# Nanobody design against a DUF4878 domain-containing protein from Pseudomonadota

Target sequence: MLLTVLAGCQKQEAPDALYERYYQKSASGIATLEEEAHFYSARKRADVEQKIPAMMKMMGKTRDDVARVYLDMSQTLARCKKIELAGQSVSGNVAELTYRQTDVCGSTSTSPESQKVRLVNEGGWKIDHVEISL

Starting nanobody, numbered sequentially rather than by an antibody scheme: EVQLVESGGGTVQPGGSLRLSCEVSGTGIIIFIMGWDRQAPGKQRELVATIINRDRTYYADSVKGRFAISRDKDKNTVYLEMNNLKPEDTAVYYCDVVYLDRRSDDFYPSWGQGTQVTVSS

Predicted starting complex, target first:
Amino acid sequence: MLLTVLAGCQKQEAPDALYERYYQKSASGIATLEEEAHFYSARKRADVEQKIPAMMKMMGKTRDDVARVYLDMSQTLARCKKIELAGQSVSGNVAELTYRQTDVCGSTSTSPESQKVRLVNEGGWKIDHVEISL
Amino acid sequence: EVQLVESGGGTVQPGGSLRLSCEVSGTGIIIFIMGWDRQAPGKQRELVATIINRDRTYYADSVKGRFAISRDKDKNTVYLEMNNLKPEDTAVYYCDVVYLDRRSDDFYPSWGQGTQVTVSS
Repeated sequence: MLLTVLAGCQKQEAPDALYERYYQKSASGIATLEEEAHFYSARKRADVEQKIPAMMKMMGKTRDDVARVYLDMSQTLARCKKIELAGQSVSGNVAELTYRQTDVCGSTSTSPESQKVRLVNEGGWKIDHVEISL
Repeated sequence: EVQLVESGGGTVQPGGSLRLSCEVSGTGIIIFIMGWDRQAPGKQRELVATIINRDRTYYADSVKGRFAISRDKDKNTVYLEMNNLKPEDTAVYYCDVVYLDRRSDDFYPSWGQGTQVTVSS
């Protein structure tokens, strides 16, 4: 038993564990954009922030109203998918995950789909991009 | 890409009613926000009503209590019930949406071509 190894090492949360924790929190409802942003890479945070002014103009509403809508959309997306990890690769500061997914909220039941998740290590694994193969 | 087709406009007397419809079509999309803007001659376009997800609604103060927005649960169609119409409601009414493109995992605004509503005595 190598207890000394565990005591001498501080392990980061694995990429799939981080993504699945994010997925569970999204499905249950993340309370704030700040809380959600902790899961995101700097690039993805910037991407989300650049869309907020367009939504504010379109809705005629405040940033707080837009934030609630964005978080509701994130929750809806997460609740509409059942995912199963199918593959994972890690190379340096980049992780690539593949999940099989079933969409339970679409117009009709469809064939299984693939969800590809890119994470980058920025002081811990962060979600950078999610792509759905239909 | 999405296509938005507005219908239901026309001419009515003050106090009359109209029902606007907007049918949204496209593949691989999920629509989260649907709504209506309007533009009267010589004025800027303004928000009229918005429905977010399937149940959260917002209205401009000028139409609150007179207009009702709703969405068909089974179709991507949004409706605007306009009651007790007034001459100041005369405008081109535009359907708008915010949708998710499932292939890019990103969302986009889009607008229709508009339908004319005229309220005159």

The structures and effects on binding described here are computed estimates, and none was measured.

## CDR3 and CDR2 side chains

The first candidate, V97I in CDR3, left predicted binding unchanged from the starting design, which served as the reference. The valine only grazed target M58, and the longer isoleucine made no consistent contact with the target, so the mutation was dropped.

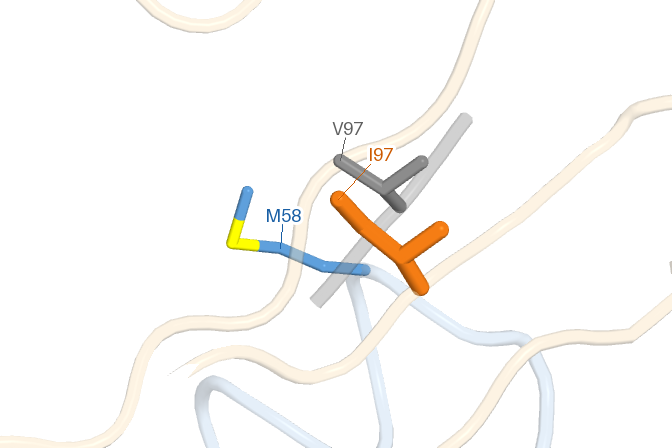
V97I near target M58, with the old side chain in gray, the new one in orange and target residues in blue. The close-ups each come from a single predicted structure, whose polar contacts are dashed; the text goes by what most predictions agree on, which may be fewer bonds.

D105A, also in CDR3, was computed to be neutral and was not kept. The aspartate had rested against target V130. The alanine variant could not be placed reliably, so it was unclear why losing this side chain cost so little.

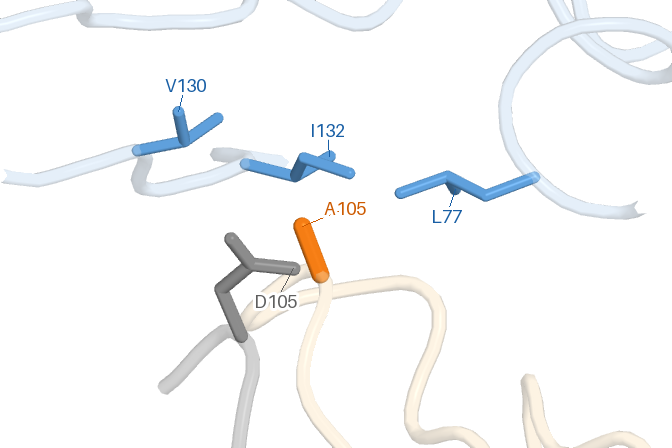
D105A with target L77, V130 and I132.

I52L/N53E/R56T/R102K made no appreciable difference to predicted binding. In the reference's CDR2, I52 lay against target V69, N53 brushed target D72 and T76, and R56 formed a salt bridge with target D72 while sitting near the like-charged target R68. In CDR3, R102 paired with target E113 and leaned on target L134. The candidate's pose was uncertain, and gains and losses may have cancelled. The starting design remained the reference.

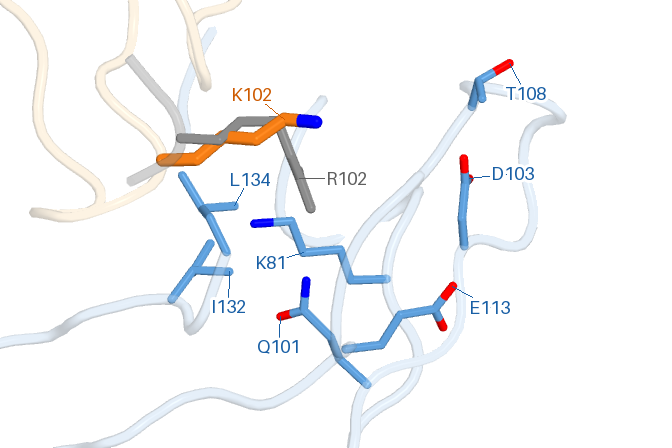
R102K, one of this candidate's mutations, with nearby target residues including D103, E113 and L134.

## The target's loops and the edge strand

Y58D in CDR2 was predicted to improve binding. The tyrosine had simply packed against K61, in a target loop, whereas the aspartate formed a salt bridge with it. A carboxylate complements the lysine's positive charge, which probably explained the gain. Elsewhere, the backbone of binder F107 acquired a hydrogen bond to target K51. This candidate became the reference.

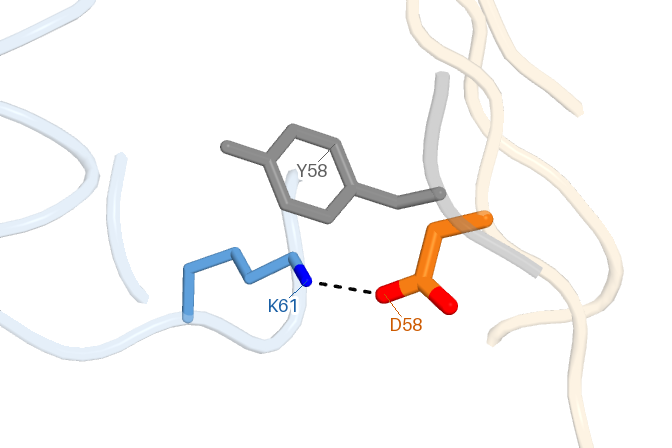
Y58D beside target K61.

R102K, now tested alone, was expected to hurt binding and was rejected. The arginine had bridged to target E113 and packed on target L134, and no dependable pose emerged for the lysine. Lysine keeps the charge but lacks the broad guanidinium group, which may have served both contacts better. The earlier neutral candidate had also carried R102K, so its other mutations or its different background may have masked the cost.

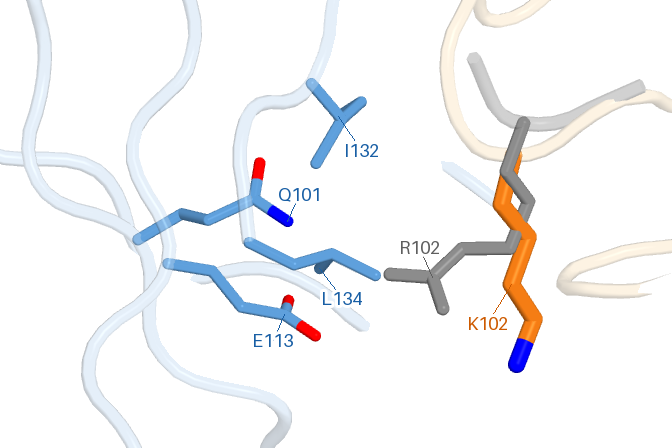
R102K with target Q101, E113, I132 and L134.

With I30R/T57I/D101Q/R103V, predicted binding was reduced, and the reference stood. Binder I30 in CDR1 had only skimmed target L77, while binder T57 and D101 had no consistent partners. Binder R103 was more involved, making a backbone-to-backbone hydrogen bond with target strand residue I132 and packing on target L134. Disturbing that arrangement was a plausible cause, but an unresolved pose and simultaneous changes prevented blaming any single mutation.

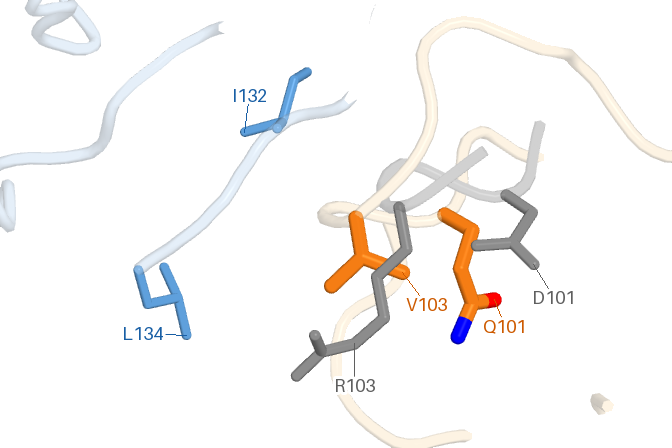
R103V and D101Q with target I132 and L134.

## The helical face and its borders

For F32L in CDR1, predicted binding was unchanged. The phenylalanine had covered target V69 and M73, and the smaller leucine retained only M73. An aromatic ring therefore seemed dispensable here, though the reference kept it.

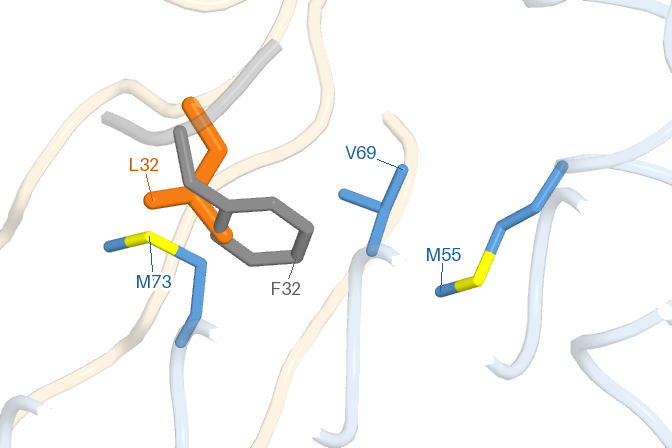
F32L with target M55, V69 and M73.

D58W was computed to be unfavorable and was discarded. It removed the carboxylate that paired with target K61, and the model could not settle on a pose. Together with the earlier tyrosine, this suggested that the site favored charge complementarity over aromatic bulk.

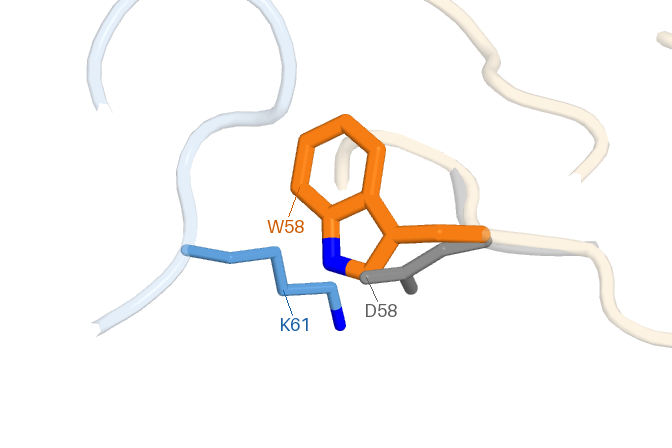
D58W near target K61, with the variant overlaid on the earlier design's pose.

L100Y in CDR3 was predicted to boost binding. The leucine had packed on target L77; the tyrosine preserved that contact and added a hydrogen bond to target K81. Its nonpolar ring and polar tip apparently suited a spot where a hydrophobic helix residue met a charged strand residue. The mutation joined Y58D in the reference.

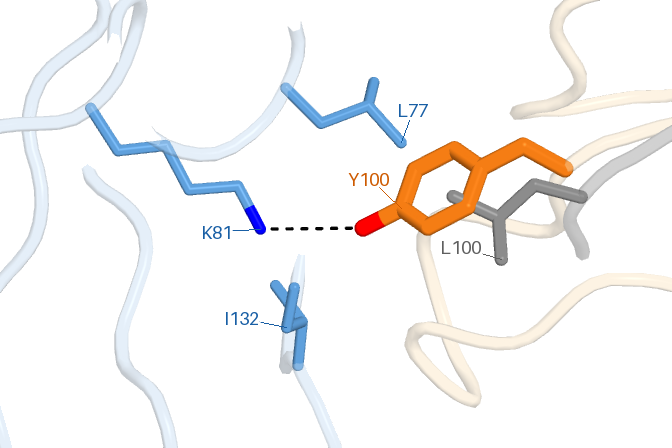
L100Y with target L77, K81 and I132.

F32Y was expected neither to help nor to hurt, and was not adopted. In this reference the phenylalanine contacted target M73 and L77, while the tyrosine contacted only M73 and gained no hydrogen bond. Every residue tried at this position reached target M73, which may have been the contact that mattered.

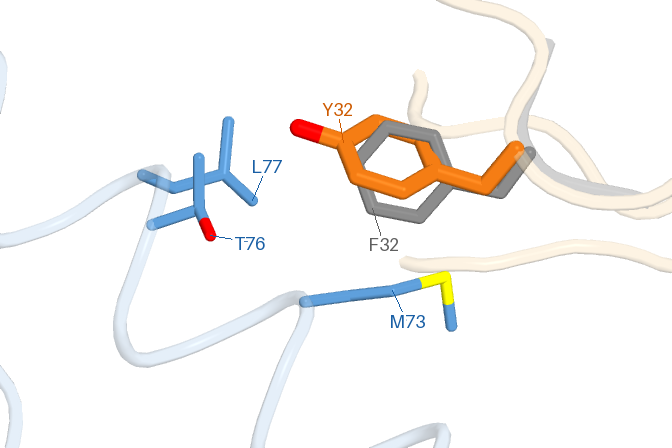
F32Y with target M73, T76 and L77.

## Around the methionine patch and the CDR3 loop

T50V in CDR2 was computed to be favorable and entered the reference. Threonine and valine both made only glancing contact with target M58 and M59, but binder I52 now packed on target M59. Exchanging a hydroxyl for a methyl group preserves shape while removing polarity, which probably suited these methionines. The direct contacts alone did not explain the gain.

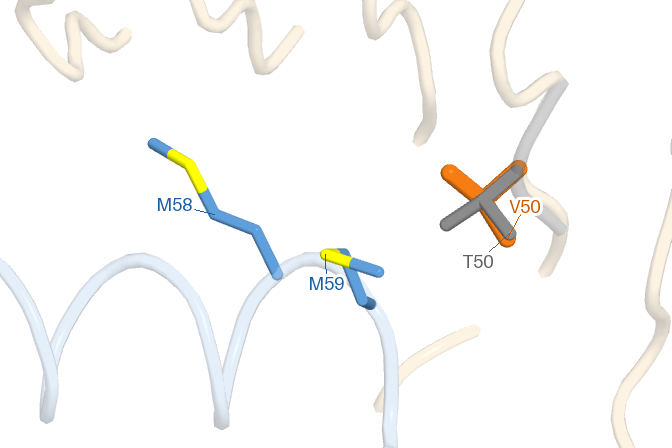
T50V beside target M58 and M59.

P109K in CDR3 was predicted to impair binding severely and was rejected. The proline had sat against target helix residues A54 and M58, and the lysine variant had no trustworthy pose. A positive charge was probably a poor match for this nonpolar spot, especially with target K51 and K57 nearby.

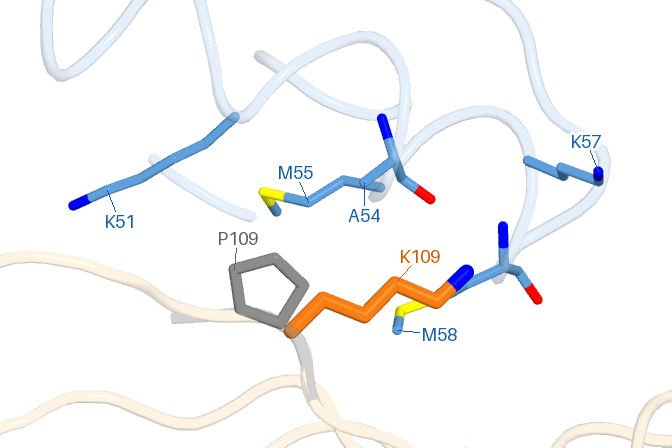
P109K overlaid on the earlier design's pose, with target K51, A54, M55, K57 and M58.

S104R in CDR3 had no evident effect on predicted binding, so the reference stayed as it was. Both serine and arginine made only marginal contact with target V130, and the added charge found no partner. Binder I33 picked up packing on target M73 without changing the outcome.

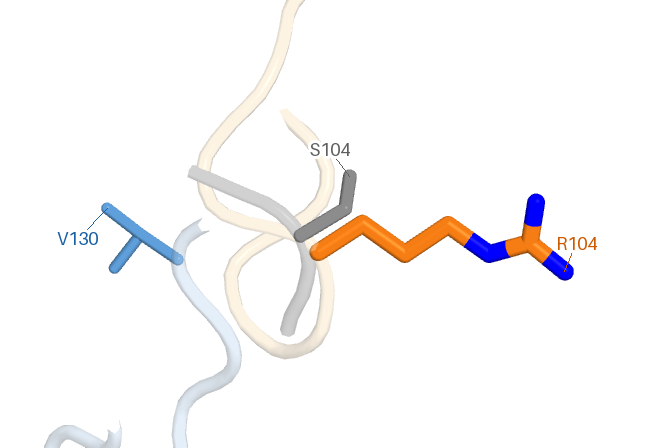
S104R near target V130.

D58R/R102K/D105T/P109V was predicted to diminish binding sharply and was not carried forward. In the reference, binder D58 paired with target K61, and binder R102 paired with target E113 while packing on target T108 and L134. Binder D105 now bridged to target K81 and lay against target V130 and I132, and binder P109 covered target A54 and M58. The candidate's placement was unreliable, but it removed acidic partners of target lysines, put a like charge where K61 had been paired, and repeated R102K. Those changes may have added up, and the result said little about valine at binder position 109.

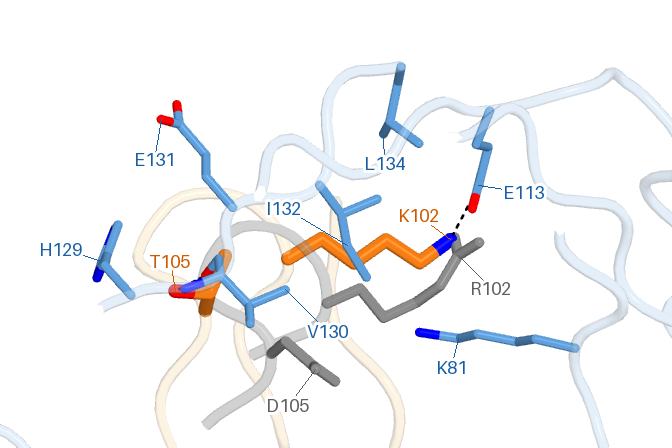
D105T and R102K with nearby target residues including K81, E113, V130, I132 and L134.

Predicted binding was improved by N53G/S104R/D106N/P109I, which became the reference. Binder D106 had formed a salt bridge with target K51 but sat near the like-charged target D47. Neutral N106 hydrogen-bonded to both, plausibly relieving repulsion while keeping a polar connection. At binder position 109, isoleucine packed on target A54 and M55, where proline had contacted A54 and M58. Binder G53 gave up the asparagine's faint contacts with target V69 and M73, and binder R104 still only grazed target V130.

The surrounding packing shifted too. Binder I33 and V98 gained contact with target M58, binder I33 and I52 lost target M59, and binder R102 lost target T108. D106N and P109I offered the clearest chemical explanations, but neither was tested alone.

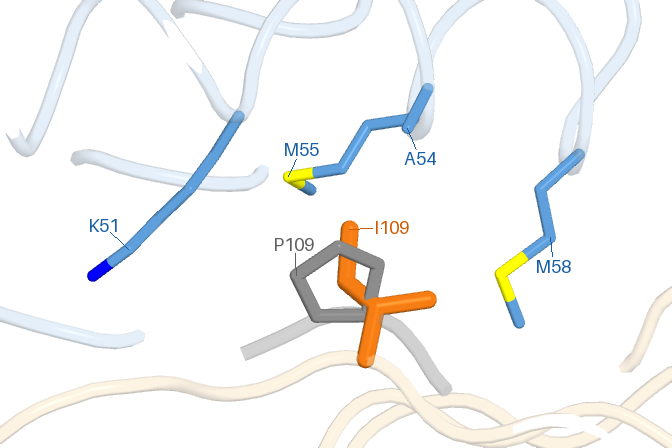
P109I, one of this candidate's mutations, with target K51, A54, M55 and M58.

## Around target L77

F107L in CDR3 was expected to hurt binding greatly and was discarded. The phenylalanine had packed on target Y70, M73 and L77. Leucine kept Y70 and the backbone hydrogen bond to target K51, but lost M73 and L77, and a regained contact between binder R102 and target T108 did not compensate. The large ring appeared necessary to span this hydrophobic surface, unlike at binder position 32, where leucine had been tolerated.

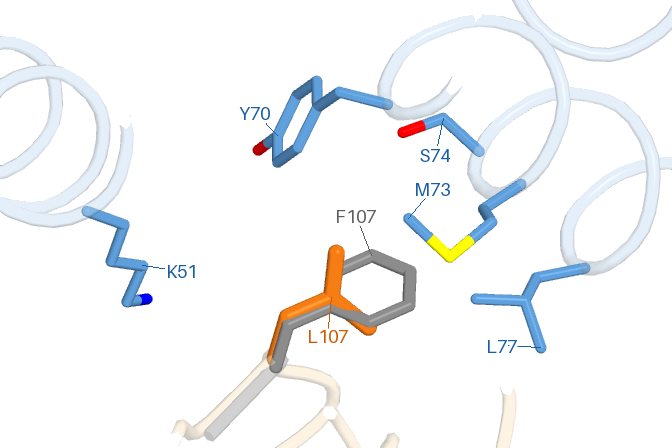
F107L with target K51, Y70, M73, S74 and L77.

I30R in CDR1 left predicted binding about level and was not kept. The isoleucine had brushed target L77, and the arginine merely skimmed target T76, L77 and C80. Binder F107 gained contact with target S74, while binder R102 and R103 lost their packing on target L134. The position seemed peripheral, making I30R a less likely cause of the earlier loss with I30R/T57I/D101Q/R103V.

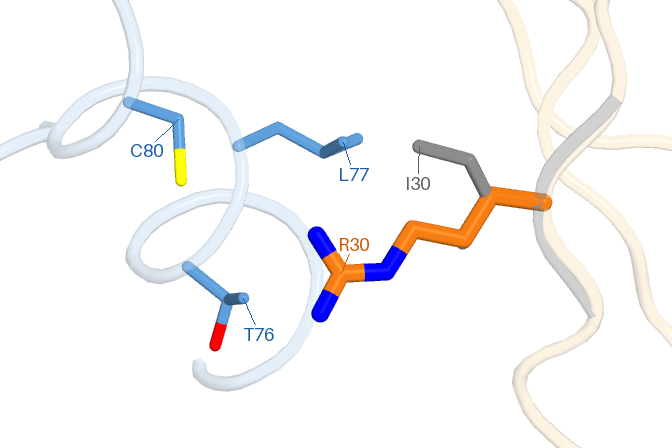
I30R with target T76, L77 and C80.

## The resulting interface

The best design carried T50V/N53G/Y58D/L100Y/S104R/D106N/P109I. Its predicted binding was far better than that of the starting nanobody, and its interface was modelled with confidence.

Final sequence: EVQLVESGGGTVQPGGSLRLSCEVSGTGIIIFIMGWDRQAPGKQRELVAVIIGRDRTDYADSVKGRFAISRDKDKNTVYLEMNNLKPEDTAVYYCDVVYYDRRRDNFYISWGQGTQVTVSS

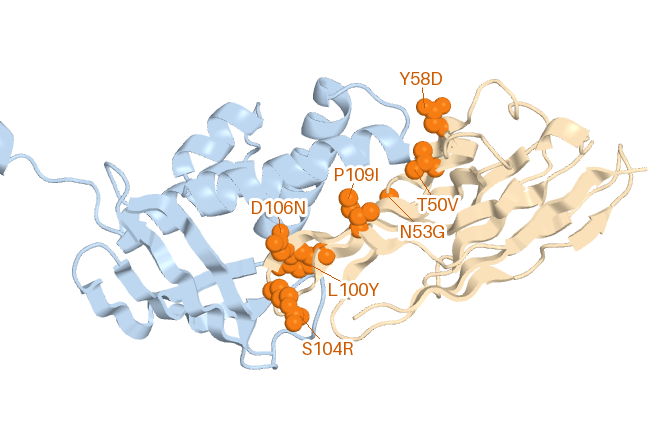
The final complex, with the target in pale blue, the binder in pale orange and side chains that differ from the start as orange spheres.

## What the target favored

The predictions favored nonpolar coverage of the target's helices, above all by a large aromatic side chain at binder F107 against target Y70, M73 and L77. Binder F32 added packing on target M73, T76 and L77 but tolerated leucine or tyrosine. Binder I33, D96 and V98 covered target M58, and I109 covered target A54 and M55. Valine was preferred to threonine at binder position 50, beside the methionines.

Around that core, the predictions favored matched polar partners: an acid at binder position 58 for target K61, tyrosine at 100 for target L77 and K81, and arginine at 102 for target D103 and E113. Less certain were a neutral amide at binder position 106 between target D47 and K51, the backbone pairing of binder R103 with target I132, and the salt bridge from binder D105 to target K81, since D105A had been neutral in the starting design.

The changes to avoid, on these predictions, were shrinking binder F107, placing lysine at binder position 109 or 102, and replacing binder D58 with a bulky aromatic or, probably, a basic residue. The single mutations tried at binder positions 30, 97 and 104 offered no predicted gain.